Scientist: How does an antibody grip a surface where greasy strand side chains lie beside polar, acidic loops? The target is a cupin 2 conserved barrel domain-containing protein from Bacteroidia.

Target sequence: MKGELNSKILVNRPDKQVVLTIIHKDTEIDSFQSDDSVTLFVVGGKLKLHTRKESIILKEGQLLKLHKKVNYSFTTWKETVFLLTIVNR

Starting Fv: VH: QVQLVESGGGVVQPGRSLRLSCAASGFTFRLYGMHWIRQSPGKGLEWVAIIAGFLGIIYYADSVKGRFTISRDNSKNTLYLQMNSLRAEDTAVYYCAKSVDMDSKLGYGMDVWGQGTTVTVSS VL: DIQMTQSPSTLSTSVGDRVTITCRASQSVKSKLAWYQQKPGKAPKLLIYKGSTLQSGVPSRFSGSGSGTEFTLTISSLQPDDFATYYCQQSSNLHTFGQGTKLEIK

The predicted pose of the binder on its target:
């Protein structure tokens, strides 16, 4: 497991959270699983996202919905910045 | 007024299972990493696992990997530790703790701890 | 895995003394080090994180210094409430605690 990430809260309301995340070059996260459905938007850089059976590359300007309770992993090749958005009740 | 309360500790035989719970209040639970830490007279403080808040990134200590599962239910503000295949060396007071920061990987420290729940594994 | 070694294991001291406790890592942890205070029957309390950042609500007589492999917790003028066990903890590669330093009344 390599690399670092840093996050900053942009919005924290009872019904909405938005977090900016900066991921260092050559970061690997072997496993993660959100307990919420999360929209991920790539602001800059490039992210390779994996499930057990497939992978997808997200580039600047692309968006993906991470499903609740689904296991993912990711790698980066360069510094990557993305927004994570949750709308909750 | 951040508060964490553990429950589910008890006395069990080796090879059995226990599930610990940690009820959280006073902060936006989903945003923060949550840890389990244990303490025993022979081994002192030992970090067990983390589950990060927003992305749910998980890490385990090597001593528990494959036997313990950390999880969270953000709708209930509750952290869990499923402990399978328990051994005598797992005997400890188990604490849950909140990361001081939102740094989603390992965090920099644990600023709020629960009171602990005691797990005793003996035959 | 990163081993954390504290010294001394036990320190006998008096109110008003300047106290220094050290923590050594087997490899660099950069600045990813925290200090905790623990009293009998209680959970640990965070004092310092990131090597030198004082946690909110912790008295200014506590300070932390160091980076890499060697770190120091200093209590500038010991108070009666400060008799406790102190632990360091690295967060560079997973988490590892030191074995503790017990601070006792002389």
């Amino acid at each position: 497991m390599k690399g670092e990430l840093n996050s900053k809260i942009l919005v924290n309301r009872p019904d909405k959270q938005v977090v900016l995340t900066i991921i260092h070059k050559d970061t690997e996260i072997d496993s993660f699983q959100s307990d919420d459905s999360v929209t991920l938007f790539v602001v800059g850089g490039k992210l390779k996202l994996h499930t057990r059976k497939e992978s997808i590359i997200l580039k600047e300007g692309q968006l993906l919905k991470l499903h609740k309770k689904v296991n993912y992993s990711f790698t980066t090749w360069k510094e990557t910045v993305f927004l994570l958005t949750i709308v909750n009740r | 007024q951040v508060q964490l309360v553990e429950s589910g500790g008890g006395v069990v035989q080796p090879g059995r299972s226990l599930r610990l719970s940690c009820a959280a209040s006073g902060f936006t639970f989903r945003l923060y990493g949550m840890h389990w830490i244990r303490q025993s007279p022979g081994k002192g403080l030992e970090w067990v696992a983390i589950i990060a808040g927003f992305l749910g990134i998980i890490y385990y200590a090597d001593s528990v990997k494959g036997r313990f599962t950390i999880s969270r239910d953000n709708s209930k503000n509750t952290l869990y530790l499923q402990m399978n295949s328990l051994r005598a060396e797992d005997t400890a007071v188990y604490y849950c703790a909140k990361s001081v920061d939102m740094d989603s990987k390992l965090g920099y420290g644990m600023d709020v701890w629960g009171q602990g729940t005691t797990v005793t594994v003996s035959s | 895995d990163i081993q954390m070694t504290q010294s001394p294991s036990t320190l006998s001291t008096s109110v008003g003394d300047r106290v220094t406790i050290t923590c050594r890592a087997s490899q660099s942890v950069k600045s990813k080090l925290a200090w905790y205070q623990q009293k009998p029957g209680k959970a640990p309390k965070l004092l310092i994180y990131k090597g030198s950042t004082l946690q909110s609500g912790v008295p200014s007589r506590f300070s932390g210094s160091g980076s890499g492999t060697e770190f120091t917790l200093t209590i500038s003028s010991l108070q009666p409430d400060d008799f406790a066990t102190y632990y360091c903890q690295q967060s560079s590669n997973l988490h590892t605690f030191g074995q503790g330093t017990k601070l006792e009344i002389k």

Colleague: It has to cover nonpolar surface without leaving polar groups unpaired. The structures here are modelled, so every binding effect is a prediction too. Numbering runs sequentially along each chain; antibody residues carry VH or VL, and the rest are the target's.

Scientist: Start with VH Leu55Asn. This CDR-H2 leucine rests against Phe32 and Leu84, with backbone hydrogen bonds to Gln33 and Ser34. How does the favourability of binding change?

Colleague: It is predicted to fall sharply, and no reliable bound arrangement emerges. Asparagine is similar in size, so the likely cost is burying a polar amide among hydrocarbons.

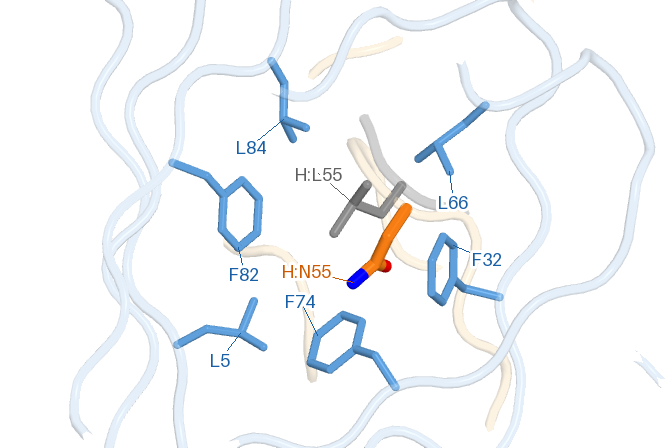
VH Leu55Asn overlaid on the earlier pose near Phe32 and Leu84, with the old side chain gray, the new one orange and target residues blue. In every panel, a dashed line is a polar contact in that particular model; the text goes by what most predictions agree on, which may be fewer bonds.

Scientist: In CDR-H3, VH Met102 touches Ile9. What is the impact of VH Met102Val?

Colleague: Predicted binding strength increases greatly, making this the best design so far. Valine meets both Ser7 and Ile9. VH Asp103 gains a backbone hydrogen bond to Ser7, VH Tyr108 bonds to Asn6, and VH Leu31 reaches Asn12. A compact, branched side chain probably lets the loop settle against the strand.

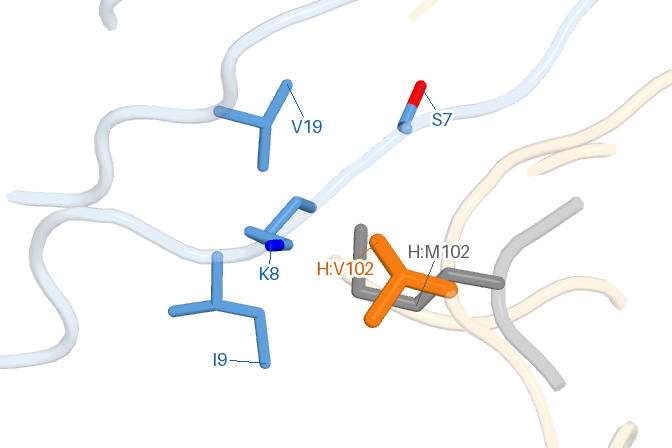
VH Met102Val beside Ser7, Ile9 and Val19.

Scientist: Building on that, take VH Phe54Asp with VL Asn93Ile. The phenylalanine contacts Gln17, Val19, Leu84, Thr85 and Ile86; the asparagine grazes Met1. Does the pair raise, lower or preserve binding?

Colleague: It lowers predicted binding drastically, leaving no dependable pose. I suspect the carboxylate placed in a nonpolar patch, though the substitutions aren't separated.

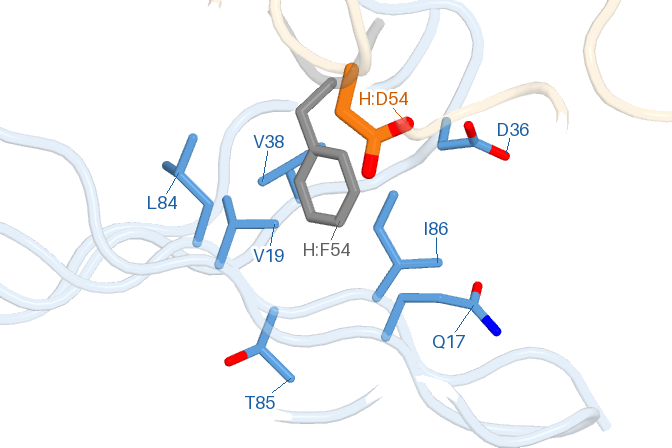
VH Phe54Asp overlaid on the earlier pose, among Val19, Leu84 and Ile86.

Scientist: VH Tyr32, in CDR-H1, only brushes Ile9. Could VH Tyr32Glu weaken the interaction?

Colleague: Yes, it likely weakens it greatly. Glutamate finds no lasting partner. VH Gly56 gains a backbone bond to Gln33, but CDR-H3 loses its bonds to Ser7 and Asn6 and its contact with Ile29. The tyrosine may support that neighbouring loop.

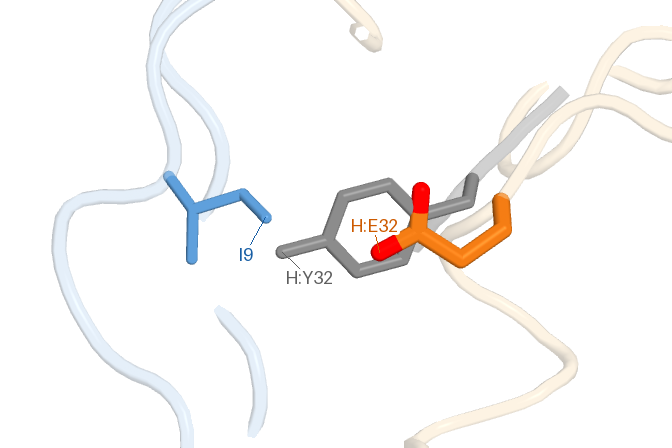
VH Tyr32Glu near Ile9.

Scientist: Suppose VH Leu31Phe and VH Ile57Pro are introduced together. The leucine lies against Ile9, Asn12 and Gln17, the isoleucine against Ile29 and Phe32. What happens?

Colleague: Binding would probably weaken a great deal. Phenylalanine adds Val19, but proline loses Phe32, while VH Thr28 stops packing against Gln17 and VH Arg30 against Ile86. The larger ring may displace CDR-H1, or proline may distort CDR-H2.

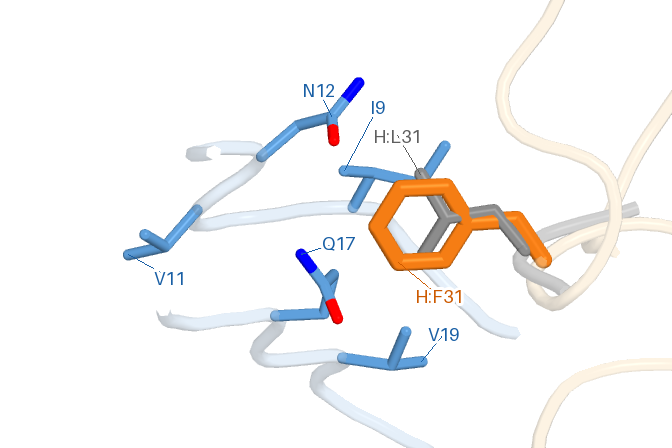
VH Leu31Phe beside Ile9, Asn12, Gln17 and Val19.

Scientist: Would VH Phe54Ile with VH Ser104Lys make a stronger or weaker candidate? The phenylalanine occupies the patch around Val19, Leu84 and Ile86, and the serine skims Leu5 and Asn6.

Colleague: Stronger, by the predictions, and it becomes the best design so far. Isoleucine keeps that patch and the backbone bond to Ser34, trading Gln17 and Thr85 for Val38. Lysine hydrogen-bonds to Asn6 as VH Tyr108 lets go, and VH Leu31 leaves Asn12. Either a snugger nonpolar fit or the lysine's reach could explain the gain.

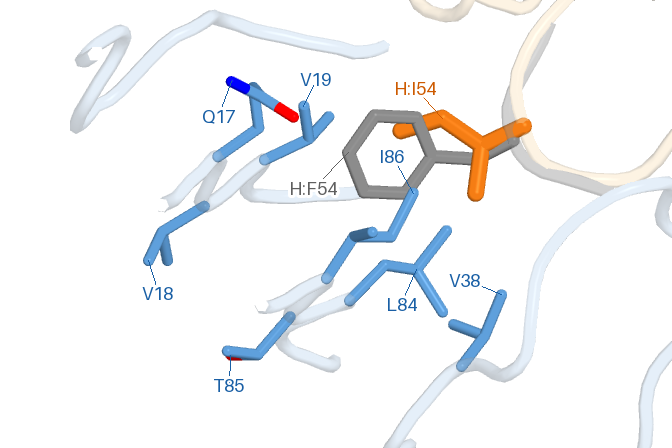
VH Phe54Ile among Val19, Val38, Leu84 and Ile86.

Scientist: From there, how do VH Gly56His and VH Asp103Ser affect favourability? The glycine hardly meets Gln33, and the aspartate has its backbone bond to Ser7.

Colleague: Computed favourability goes down. Histidine lies along Gln33, Ser34 and Asp35 and bonds to the Gln33 backbone, but VH Leu55 loses its own bond there. Serine drops the Ser7 bond and only grazes Glu4 and Leu5. Those losses may outweigh the added surface.

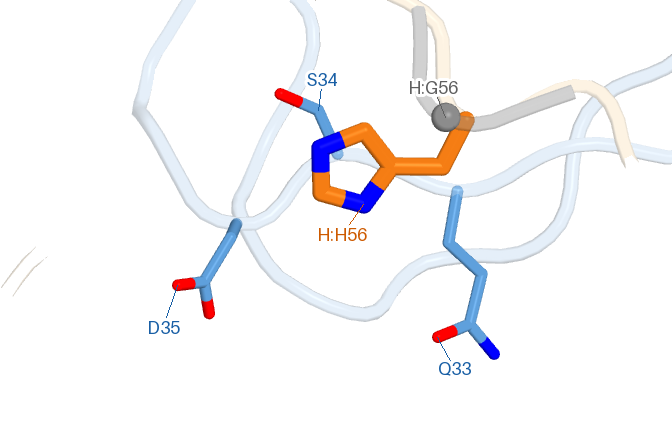
VH Gly56His beside Gln33, Ser34 and Asp35.

Scientist: VH Thr28 hydrogen-bonds to Asn12 and touches Gln17, while VH Lys104 bonds to Asn6. What is the impact of VH Thr28His with VH Lys104Val?

Colleague: Predicted strength decreases. Histidine still touches Asn12 and valine meets Leu5, but both hydrogen bonds disappear. The backbone bond from VH Leu55 also moves from Gln33 to Ser34. Packing apparently fails to replace the polar pairings, though either substitution could be responsible.

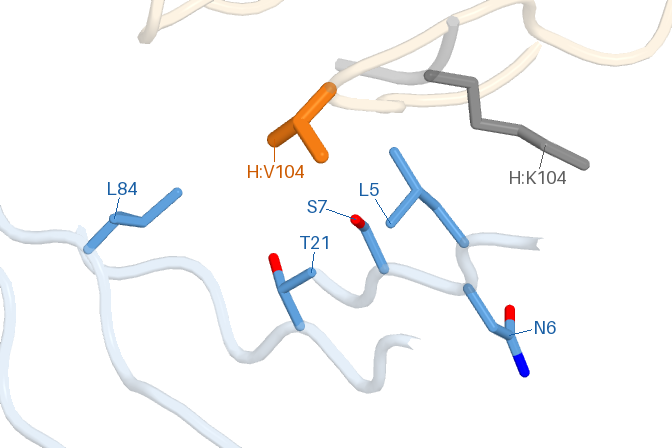
VH Lys104Val near Leu5, Asn6 and Ser7.

Scientist: VL Ser92, in CDR-L3, has no persistent target contact. Does VL Ser92Tyr raise, lower or preserve binding?

Colleague: It is expected to preserve it. Tyrosine finds no partner either, presumably being too far away. The best design so far stands.

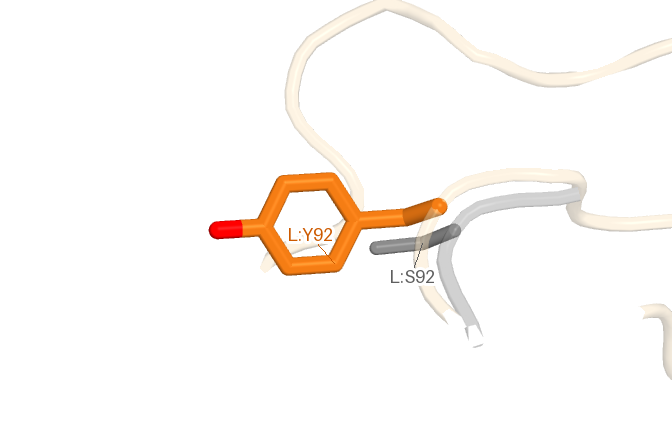
VL Ser92Tyr, with no target residue close enough to draw.

Scientist: Could VH Tyr32Met weaken the interaction, replacing the ring that brushes Ile9?

Colleague: Yes, it likely does. Methionine makes no stable contact, and VH Val102 loses its touch on Val19. Since charged and nonpolar replacements both fare worse, I infer that the ring helps position CDR-H3.

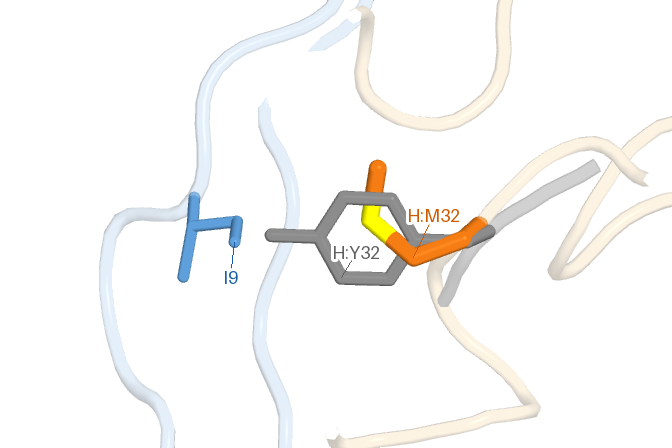
VH Tyr32Met near Ile9.

Scientist: Suppose VH Asp103Glu and VH Lys104Ser replace the residues bonding to Ser7 and Asn6. What happens?

Colleague: Probably little change in binding, so neither is carried forward. Glutamate keeps the backbone bond to Ser7. Serine merely skims Leu5, but VH Tyr108 regains Asn6, which may compensate. The lysine seems dispensable in this setting.

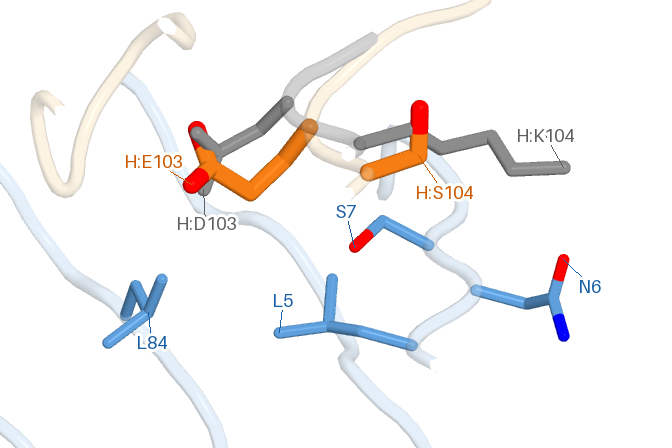
VH Asp103Glu and VH Lys104Ser near Leu5, Asn6 and Ser7.

Scientist: Is VH Ile54Arg with VH Leu55Tyr a stronger or weaker candidate? The original pair covers Val19, Phe32, Val38, Leu84 and Ile86.

Colleague: Far weaker, the models suggest, with no convincing complex. Burying a charge and fitting a larger, hydroxyl-bearing ring could each disrupt this patch.

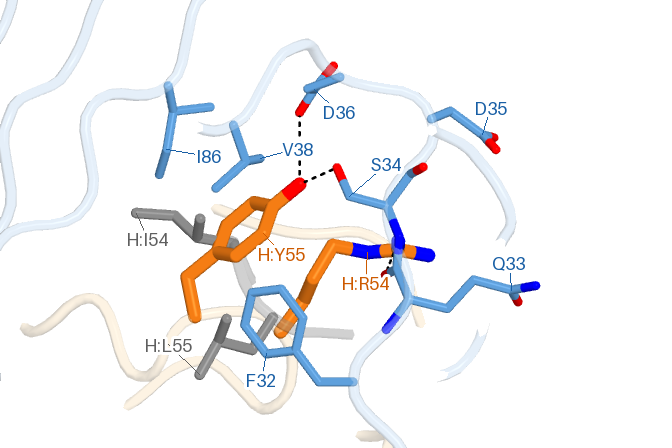
VH Ile54Arg and VH Leu55Tyr near Phe32, Asp36, Val38 and Ile86.

Scientist: How does favourability respond to VH Asp103Glu with VL Ser92Tyr? The aspartate bonds to Ser7, and the serine has no steady partner.

Colleague: It is predicted to be essentially unaffected, and both are left out. Tyrosine again stays clear, and glutamate retains the Ser7 bond. A bond made through the backbone can plausibly tolerate a longer acid.

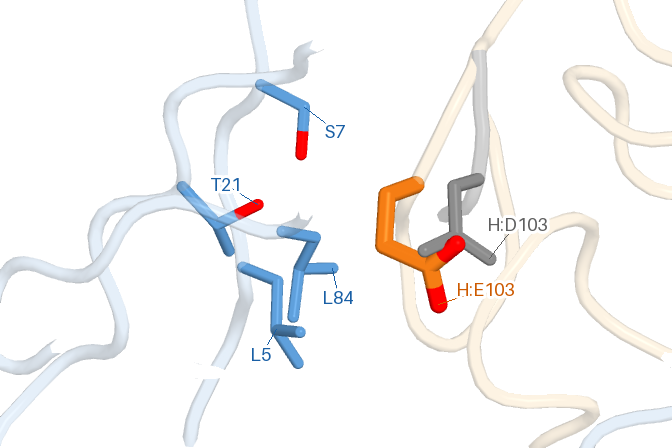
VH Asp103Glu near Leu5 and Ser7.

Scientist: VH Arg30 forms a salt bridge with Asp36, hydrogen-bonds to Gln17 and Asn88, and leans on Ile86. What is the impact of VH Arg30Lys?

Colleague: Modelled strength decreases. Lysine keeps everything except the Gln17 bond. Charge alone seems insufficient, since arginine's broad guanidinium can serve more partners at once.

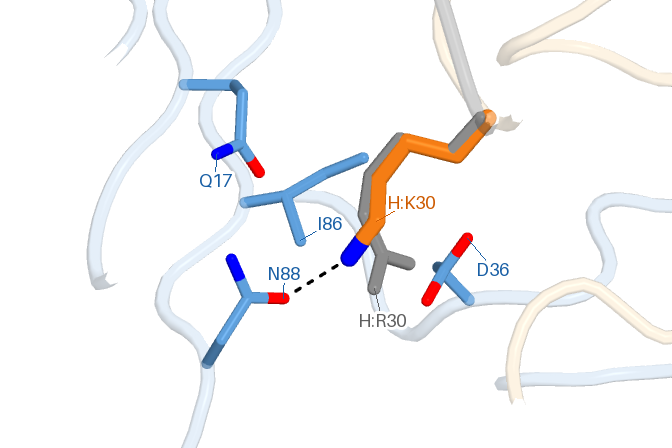
VH Arg30Lys among Gln17, Asp36, Ile86 and Asn88.

Scientist: Does VH Leu55Thr with VL Lys32Asn raise, lower or preserve binding? The leucine sits against Phe32 and Leu84, and the lysine forms a salt bridge with Glu4.

Colleague: It lowers predicted binding steeply, and no trustworthy pose remains. A short, polar threonine probably covers the patch poorly, echoing asparagine there, but removing the lysine's charge may contribute.

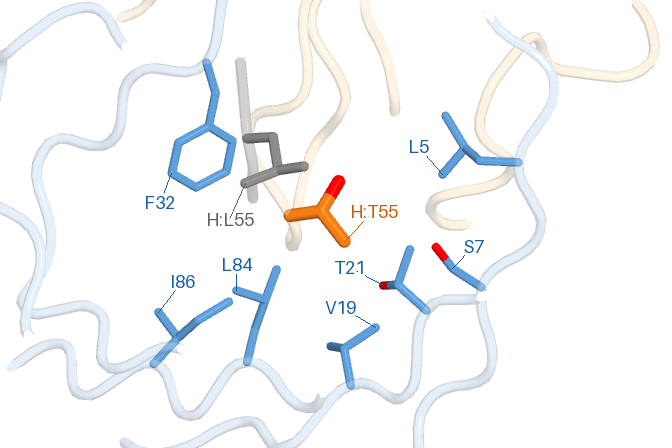
VH Leu55Thr near Phe32 and Leu84.

Scientist: VH Ile57 contacts Ile29 and Phe32. Could VH Ile57Leu weaken the interaction?

Colleague: Unlikely; it should stay similar, and isoleucine is retained. Leucine reaches the same partners, suggesting either shape suits. Glu4 loses its salt bridge with VL Lys32 but gains contacts with VH Lys104 and VH Lys105.

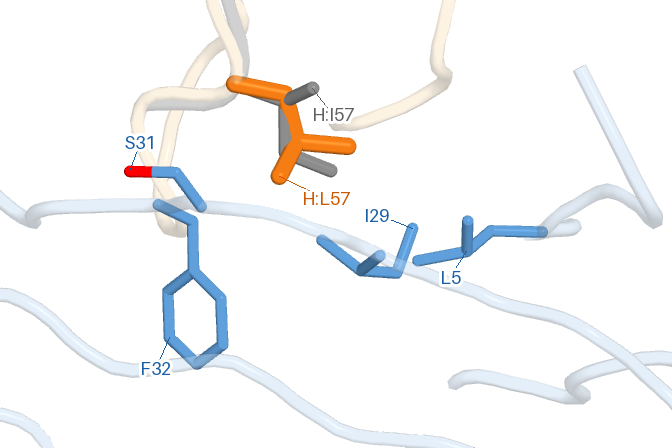
VH Ile57Leu beside Ile29 and Phe32.

Scientist: Which design comes out best overall?

Colleague: The one carrying VH Met102Val, VH Phe54Ile and VH Ser104Lys. It is predicted to bind far better than the start, with a confidently modelled interface.

Final Fv: VH: QVQLVESGGGVVQPGRSLRLSCAASGFTFRLYGMHWIRQSPGKGLEWVAIIAGILGIIYYADSVKGRFTISRDNSKNTLYLQMNSLRAEDTAVYYCAKSVDVDKKLGYGMDVWGQGTTVTVSS VL: DIQMTQSPSTLSTSVGDRVTITCRASQSVKSKLAWYQQKPGKAPKLLIYKGSTLQSGVPSRFSGSGSGTEFTLTISSLQPDDFATYYCQQSSNLHTFGQGTKLEIK

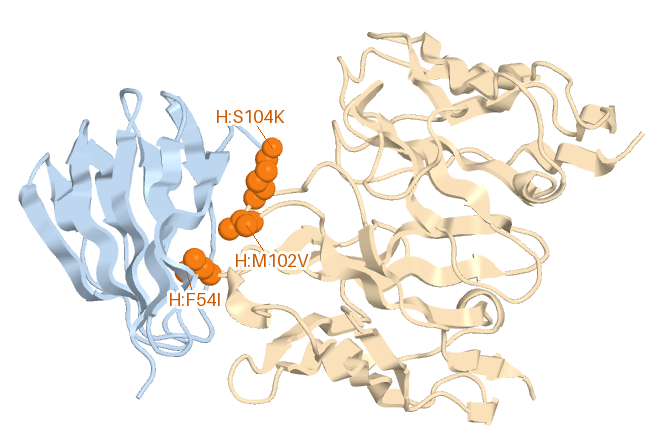
The final complex, with the target pale blue, the binder pale orange and side chains that differ from the start as orange spheres.

Scientist: So what does this target want from a binder?

Colleague: The predictions favour a nonpolar centre: VH Ile54 and VH Leu55 over Val19, Phe32, Val38, Leu84 and Ile86, with isoleucine or leucine at VH 57 and a compact valine at VH 102 against Ile9. Around it, they favour VH Arg30 pairing with Asp36 and Gln17, and designs that keep hydrogen bonds to Asn12, Ser7 and Asn6. VH 103 accepts either acid, and VH Tyr32 is worth keeping despite its slight contact. They argue against polar or charged side chains at VH 54 and VH 55, and against added bulk that comes at the expense of existing contacts.